# Reading a Binder Interface One Substitution at a Time: A Minibinder Against an Archaeal Zinc-Finger Protein

The target is an archaeal Zn-finger protein from Archaeoglobi, and the sequence used may be one domain of it. The binder is a helical minibinder of 67 residues. Every structure and every binding outcome below was computed, and none was measured in the laboratory.

Target sequence: MELYCDSCKEVTKHELVKQNLYRCSICGTHTRFSPPKEVEIKAILSSDEKTEIGKVKVSEEDEIVKGSEMIVDLKEESKVGKVTAIQLKDGRMVEFSKAKDTYSIWLRNVGEVSVKFSLHKRAVTTPYKMVFDGETEFVVGEVINIEGKKYRIHRIKLLDGGLLKREGEKALAKDIKRIYATYTP

Starting binder sequence: NRLRRLIRRFSRSMARIIRFLIRRFLTRRYSRNQLVAYLIELIKRQYGVRKFRRYKRFIRRIMRALQ

A model of the two together, with the target as the first chain:
């Protein structure tokens, strides 16, 4: 088994010497490691315009909680999702569940998100949409460049219903429903 | 810094997953060897077995940056 050896300061091959105890094949240093017993659970990941089916890996004793973030394994890549719904094996929809009782998990993509804008210029407001890393920060009062034009953010509407309108307030792209900005020459 | 530079060598999608895994370790939701195990699995999926040596060096540099 490959583990990080604290003495070698790198990943080395380890041999199991007894339950949860491994010995480095290079230097003989012992490392305790208890691999978690994981289960795979069906995951339905929603992005702006598509739905993908994959799996999440969790410890069988762990709880899955609505609103938590998880890695969703897809055929050729992995994505970060936020849990929006949990279905039990008996068919009920719940706010949290142990992994062993869970049939499927529904998630919203939060690693990469489509952020909506309302761009005001003169008497016209134009809707605009662009993809961002979910961890991208937006600040009220900030000037942004969209297609060569500068806009000042004056409001940020959040997915949870909140509204940020004071200068200096900030939110991550993954939490934003819509950004309101006005053209600045 | 050193960590941000190390991760920049990957695609945006893979860098995003690596940052997520590291955050789980920094918030103590993952042990050190859980982080290493997940990083190994991620890199093997992306690069396959033939690039095995490169990922050990990368993980060493990540773990040093986290110390």
């Amino acid at each position: 088994m490959e583990l990080y050896c604290d003495s070698c300061k790198e990943v080395t091959k380890h041999e199991l010497v007894k339950q949860n105890l491994y010995r480095c094949s290079i230097c003989g240093t012992h490392t305790r490691f208890s691999p978690p017993k994981e289960v795979e659970i069906k995951a339905i990941l929603s992005s702006d315009e598509k739905t993908e089916i994959g799996k999440v890996k969790v410890s069988e004793e762990d709880e899955i909680v609505k609103g938590s973030e998880m890695i969703v394994d897809l055929k050729e890549e992995s994505k970060v999702g936020k849990v929006t719904a949990i279905q039990l094996k008996d068919g009920r929809m719940v706010e949290f569940s142990k992994a062993k009782d869970t049939y499927s998990i529904w998630l919203r993509n939060v690693g990469e998100v489509s952020v909506k804008f309302s761009l005001h210029k003169r008497a016209v407001t134009t809707p605009y949409k662009m993809v961002f890393d979910g961890e991208t920060e937006f600040v009220v009062g900030e000037v942004i460049n969209i297609e060569g034009k500068k806009y000042r953010i004056h409001r940020i509407k959040l997915l949870d219903g909140g509204l940020l309108k004071r200068e200096g307030e900030k939110a991550l792209a993954k939490d934003i429903k819509r950004i309101y900005a006005t053209y600045t020459p | 810094n050193r960590l941000r530079r190390l991760i920049r060598r990957f695609s945006r999608s893979m860098a995003r997953i690596i940052r997520f895994l590291i955050r789980r370790f920094l918030t103590r939701r993952y042990s050190r060897n859980q982080l290493v195990a997940y990083l190994i699995e991620l890199i093997k999926r992306q690069y396959g077995v033939r690039k095995f040596r490169r990922y050990k060096r990368f993980i060493r540099r990540i773990m040093r940056a986290l110390q």

In the starting model, three binder helices met the target. Helix 2 carried much of the charge: R16 formed salt bridges with target E112 and D133, R19 paired with D133, and R23 with E135. Between these arginines, I17, F20 and L21 lay against a greasy patch centred on target I71, with F20 also reaching V80. Helix 3 placed N33 beside target L3 and F33, with a hydrogen bond to the backbone of Y4, while R45 paired with D73. Helix 4 ran past target E2, E10 and V11. The interface thus mixed acidic, apolar and aromatic surfaces.

Each mutant was built on the running best, the most favorably predicted design up to that point, and was compared with it.

## F52L + Y55M

Both substitutions fell on helix 4, near target E2. F52 rested against E2, and Y55 formed a hydrogen bond with it. Leucine and methionine are both apolar, so neither side chain could replace that hydrogen bond.

Introducing F52L + Y55M into the binder was predicted to keep its affinity for the target about the same. The starting design remained the running best. Neither new side chain made a steady contact, but binder I40 and K56 now leaned on E2, which may have made up for the loss.

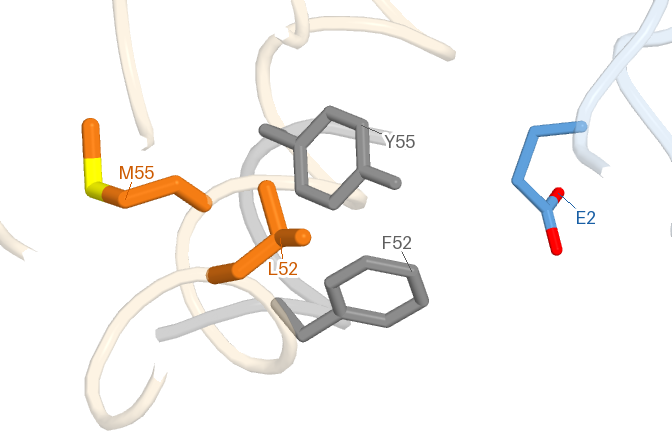
Close-up of F52L and Y55M near target E2, with the old side chains in gray, the new ones in orange and the target's residue in blue. These views use one predicted model apiece and draw its polar contacts as dashes; a bond that most other predictions lack is treated as absent in the text.

## R16Y

R16, on helix 2, formed salt bridges with target E112 and D133 and a hydrogen bond to the backbone of G111. Tyrosine gives up the positive charge for an aromatic ring with a hydroxyl group.

In the R16Y variant, the binder's hold on the target was predicted to be stronger, and this mutant became the running best. Y16 hydrogen-bonded to target E69 and K174 and lay against V80, V110, G111, G134 and E135. Binder R12 took up a salt bridge with E112. A likely reason is that tyrosine could combine ring contacts with hydrogen bonds in a pocket of mixed polarity.

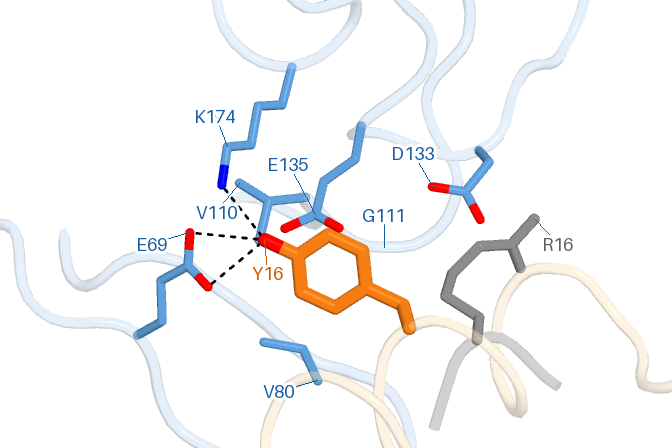
Close-up of R16Y with target residues E69, V80, V110, G111, D133, E135 and K174.

## I40V

I40, on helix 3, touched target E2. Valine is also apolar and branched, but slightly smaller.

The I40V mutant was predicted to bind about as strongly as the running best, which was left unchanged. V40 still touched E2. Around it, binder V36 exchanged Y4 for L3 and V11, while R32 lost its salt bridge with D6. The similar outcome fits a modest change of size within the same apolar class.

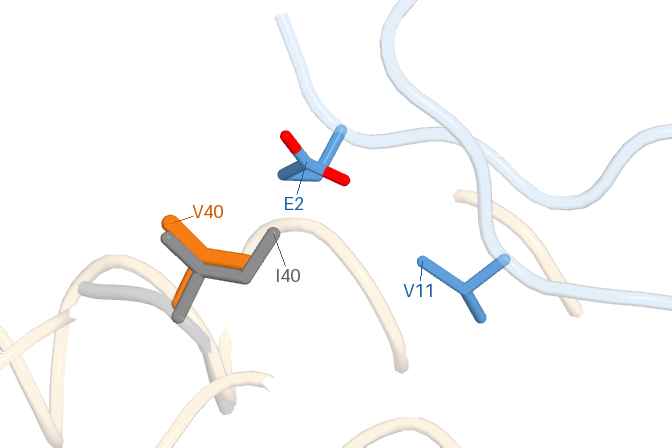
Close-up of I40V with target residues E2 and V11.

## Y16K + I17F

These neighbors sit on helix 2. Y16 held E69 and K174 by hydrogen bonds, and I17 lay against target I71, S78, K79 and V80. The mutant put a flexible positive charge at position 16 and a bulkier aromatic ring at position 17.

Predicted status of Y16K + I17F: affinity greatly diminished versus the running best, which was kept. The model did not settle on a reliable placement, so no new contacts can be read from it. A lysine near target K174 could be repelled, but the two substitutions came together and their effects cannot be separated.

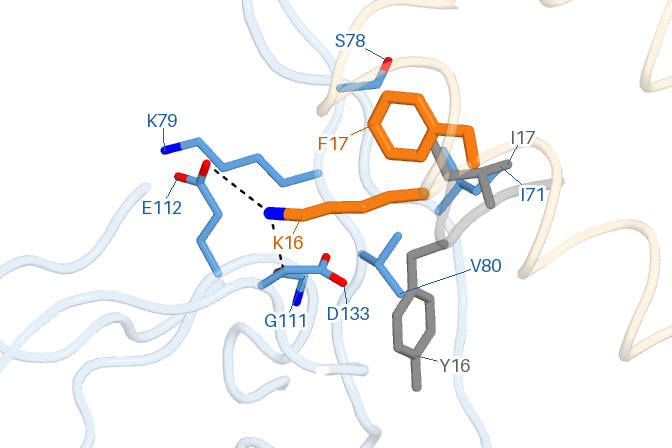
Close-up of Y16K and I17F with target residues I71, S78, K79, V80, G111, E112 and D133.

## R19N + N33F

R19, on helix 2, formed salt bridges with target D133 and E135. N33, on helix 3, touched L3 and F33 and hydrogen-bonded to the backbone of Y4. One substitution removed a charge, and the other replaced a polar side chain with an aromatic one.

If the running best were edited by R19N + N33F, it would be expected to bind far less strongly, so the edits were not carried forward. N19 made no steady contact. F33 of the binder gathered more neighbors, touching target Y4, D6, T31 and F33, but without the hydrogen bond to Y4. The loss of charge pairing and of that hydrogen bond may both have contributed.

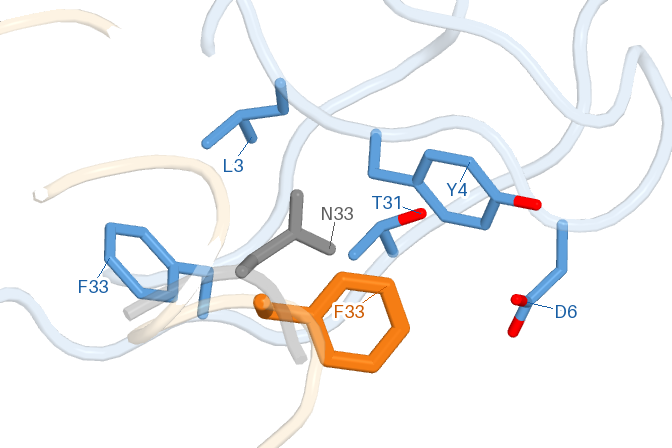
Close-up of N33F with target residues L3, Y4, D6, T31 and F33.

## I40L

Position 40 was revisited, again with an apolar replacement. I40 touched target E2, and leucine has the same number of carbon atoms arranged differently.

Introducing I40L into the binder was predicted to keep its affinity for the target about the same, and the running best stood. L40 made only light contact with E2 and V11. As with valine, the apolar character was preserved, which probably explains the small effect.

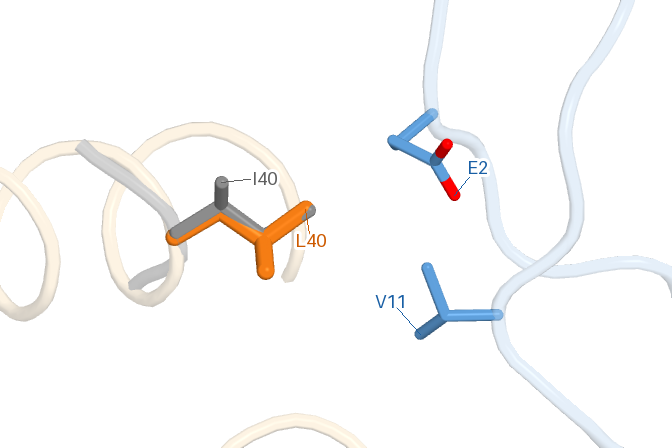
Close-up of I40L with target residues E2 and V11.

## Y16R + F20L

Both positions lie on helix 2. Y16 had its hydrogen bonds to target E69 and K174, and F20 lay against E69 and I71. This mutant restored the original arginine at position 16 and placed a smaller apolar side chain at position 20.

In the Y16R + F20L variant, the binder's hold on the target was predicted to be much weaker, and the running best was retained. R16 formed salt bridges with E69 and E135 but brought its positive charge close to K174. L20 only grazed E69, and R12 lost its contacts with E112 and F132. Repulsion from K174 is a plausible part of the cause, though the pair does not isolate it.

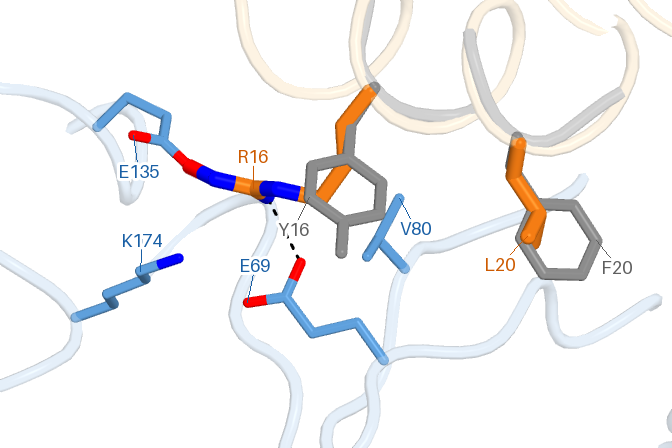
Close-up of Y16R and F20L with target residues E69, V80, E135 and K174, the old binder laid onto the new pose.

## R19N + R45W

R19 paired with target D133 and E135. R45, on helix 3, lay against D73 and hydrogen-bonded to S78 and to the backbone of L74. Both substitutions removed positive charge, and the second added a large aromatic ring.

The R19N + R45W mutant was predicted to bind far less strongly, and neither substitution was kept. No dependable placement emerged, so the new side chains cannot be assigned contacts. Losing two positive charges opposite acidic target residues is a reasonable suspicion, shared between the two positions.

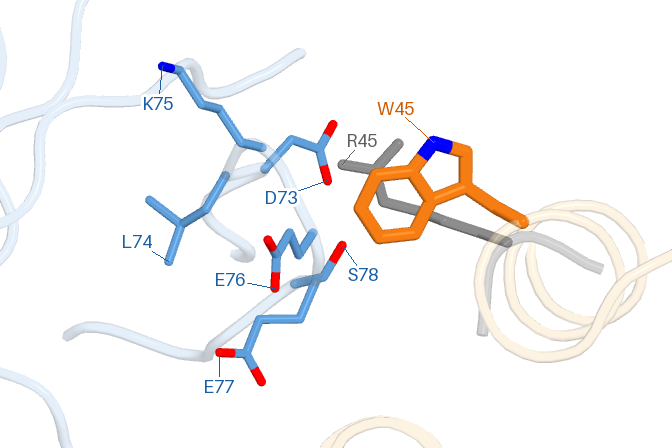
Close-up of R45W with target residues D73, L74, K75, E76, E77 and S78.

## F20H + Q46Y + F52I

F20 touched target E69 and I71, Q46 on helix 3 lightly met E76, E77 and S78, and F52 on helix 4 rested against E2. Histidine is more polar than phenylalanine, tyrosine is larger than glutamine, and isoleucine lacks an aromatic ring.

Predicted status of F20H + Q46Y + F52I: affinity diminished versus the running best, which stayed in place. H20 still touched E69 and I71, whereas Y46 and I52 found no steady partner. A more polar side chain beside I71 may have been less favorable, but the contacts do not settle which substitution mattered.

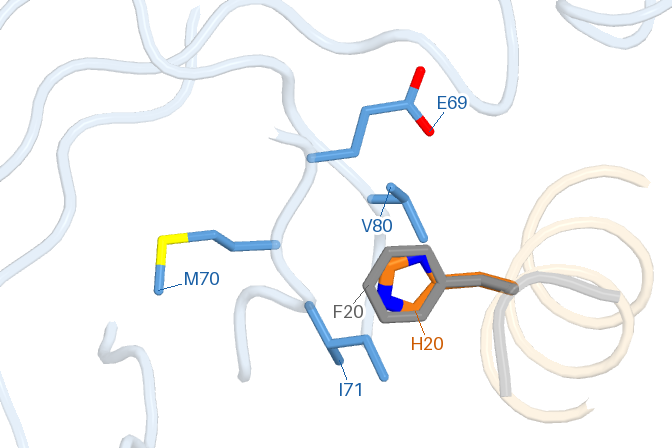
Close-up of F20H with target residues E69, M70, I71 and V80.

## R12K + L21I + M63K

R12, on helix 2, formed a salt bridge with target E112 and touched V131, F132 and D133. L21, on the same helix, met I71, and M63 on helix 4 met Y4. The first substitution kept the charge, the second kept the apolar character, and the third introduced a charge.

If the running best were edited by R12K + L21I + M63K, it would be expected to bind far less strongly, so it was left as it was. K12 kept only its contact with E112, without a salt bridge. I21 still met I71, and K63 gained a salt bridge with D6. Elsewhere, N33 lost its hydrogen bond to the backbone of Y4. The thinner contacts at position 12 may have contributed, but the size of the drop is not explained.

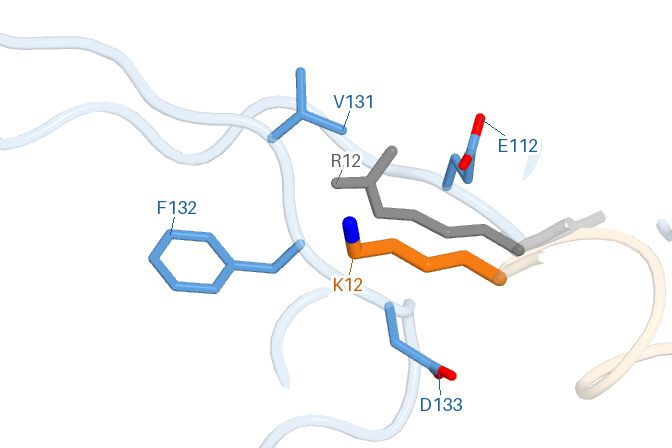
Close-up of R12K with target residues E112, V131, F132 and D133.

## Y16S + R45N + F52W

Y16 spanned the region from target E69 to K174, R45 held D73, L74 and S78, and F52 touched E2. Serine and asparagine are much shorter than the residues they replaced, while tryptophan is larger than phenylalanine.

Introducing Y16S + R45N + F52W into the binder was predicted to lower its affinity for the target greatly, and the running best did not change. S16 touched only G111, and N45 made no steady contact. W52 did reach both E2 and V11. Short side chains probably could not span the gaps that tyrosine and arginine had filled.

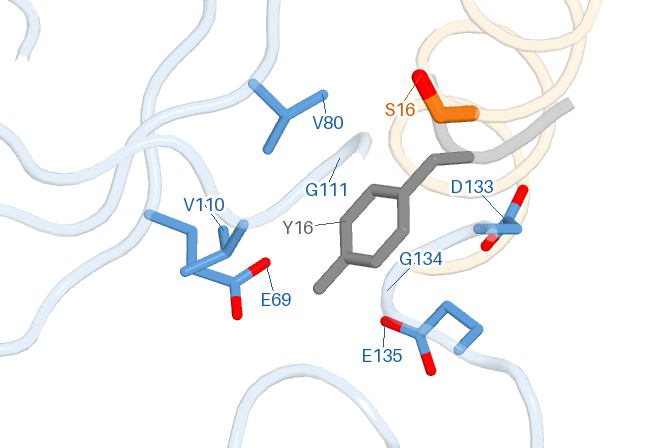
Close-up of Y16S with target residues E69, V80, V110, G111, D133, G134 and E135.

## F20K + R45Y

F20 touched target E69 and I71, and R45 touched D73 and hydrogen-bonded to S78 and the backbone of L74. This mutant placed a charge at the first position and removed one from the second.

In the F20K + R45Y variant, the binder's hold on the target was predicted to be much weaker, and the running best was kept. The model gave no trustworthy placement, so there are no new contacts to interpret. A charged group near apolar I71 and a lost charge near D73 are both plausible causes.

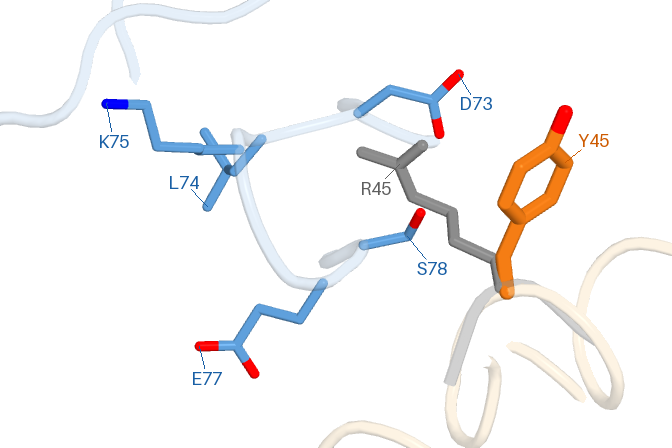
Close-up of R45Y with target residues D73, L74, K75, E77 and S78, the variant laid onto the earlier design's pose.

## F20L + Q34E + R64K

F20 touched target E69 and I71. Q34, on helix 3, lay against F33, and R64, on helix 4, had no steady target contact. Leucine stays apolar, glutamate adds a negative charge, and lysine preserves a positive one.

The F20L + Q34E + R64K mutant was predicted to bind more strongly, and all three substitutions were carried forward in the new running best. L20 touched E69, I71 and V80. E34 met F33 only lightly, and K64 remained clear of the target. Leucine's apolar side chain suits I71 and V80, but the predicted gain belongs to the trio, since no variant isolated its source.

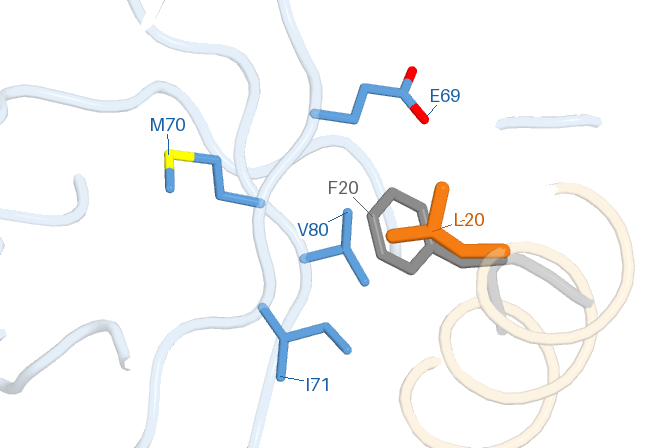
Close-up of F20L with target residues E69, M70, I71 and V80.

## Y16R + L20H + E41Q

Y16 still had its hydrogen bonds to target E69 and K174, L20 lay against E69, I71 and V80, and E41 on helix 3 formed a salt bridge with K57. The substitutions brought arginine back to position 16, put a more polar ring at 20 and neutralized 41.

Predicted status of Y16R + L20H + E41Q: affinity greatly diminished versus the running best, which was unaltered. R16 formed a salt bridge with D133 and touched G111 and E112, while R12 lost its hold on E112. H20 kept its neighbors, and Q41 made only slight contact with K57. The arginine may have displaced R12's charge pairing, though the other changes could also have mattered.

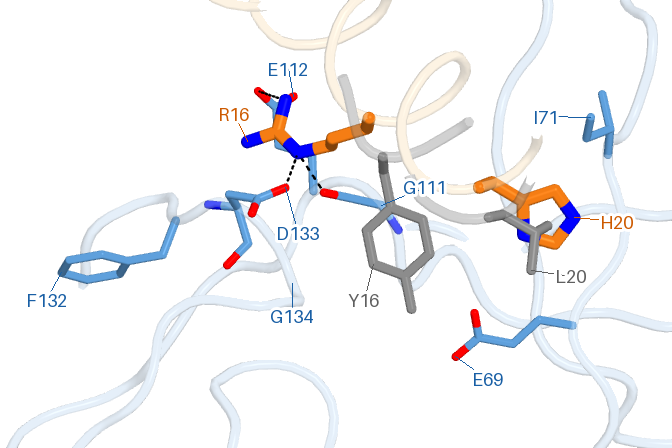
Close-up of Y16R and L20H with target residues E69, I71, G111, E112, F132, D133 and G134.

## A37W + R60K

A37, on helix 3, made slight contact with target F33. R60, on helix 4, formed a salt bridge with E10. Tryptophan adds a large aromatic surface, and lysine keeps the positive charge.

If the running best were edited by A37W + R60K, it would be expected to bind more strongly, and both substitutions were adopted. W37 lay against F33 and P36, and K60 moved to V11, giving up the salt bridge with E10. The larger aromatic surface beside F33 and P36 is a likely contributor, but R60K was not tested apart from it.

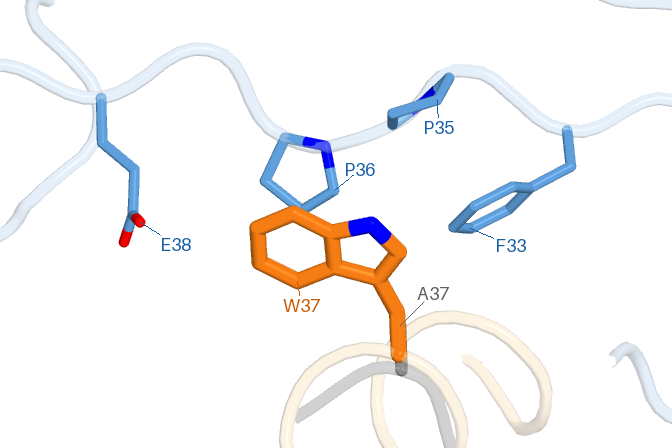
Close-up of A37W with target residues F33, P35, P36 and E38.

## The Final Design

This last mutant was the overall best, and its affinity was predicted to be far better than that of the starting design. It carried R16Y, F20L, Q34E, A37W, R60K and R64K.

Final binder sequence: NRLRRLIRRFSRSMAYIIRLLIRRFLTRRYSRNELVWYLIELIKRQYGVRKFRRYKRFIKRIMKALQ

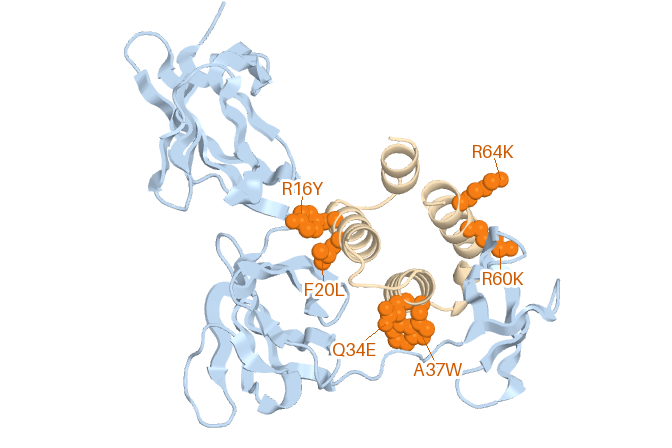
The whole final complex, with the target in pale blue, the binder in pale orange and the side chains that differ from the start as orange spheres.

## What This Target Wants from a Binder

The predictions favor a helix 2 that combines one well-placed tyrosine, apolar side chains and arginines. Position 16 has the clearest evidence: R16Y was predicted to help on its own, while later mutants with lysine, arginine or serine there all fell far behind, though always with companions. Tyrosine's ring and hydrogen bonds suit the region between target E69 and K174.

At position 20, facing target I71 and V80, an apolar side chain is favored. Leucine is present in the best design, but it also appeared in a poor mutant alongside Y16R, so it is no guarantee. Histidine and lysine appeared only in weaker mutants, each time with other changes.

Arginines at 12, 19 and 45 sit opposite acidic residues: E112 and D133, D133 and E135, and D73, respectively. Mutants that replaced them were predicted to be far weaker, so keeping them is prudent, although none was replaced alone.

On helix 3, position 37 appears to welcome a broad aromatic side chain against F33 and P36, with the caveat that R60K came with it. Position 40 tolerated isoleucine, valine and leucine, so its exact apolar shape seems to matter little; no polar residue was tried there. On helix 4, the F52L + Y55M result suggests that the contacts those two residues made with E2 can be given up without much predicted cost.

What to avoid, on this evidence, is a short or positively charged side chain at 16, a polar or charged one at 20, and the loss of arginines facing the acidic patches. New contacts alone are a poor guide: N33F and F52W both gained neighbors in mutants predicted to bind far less strongly.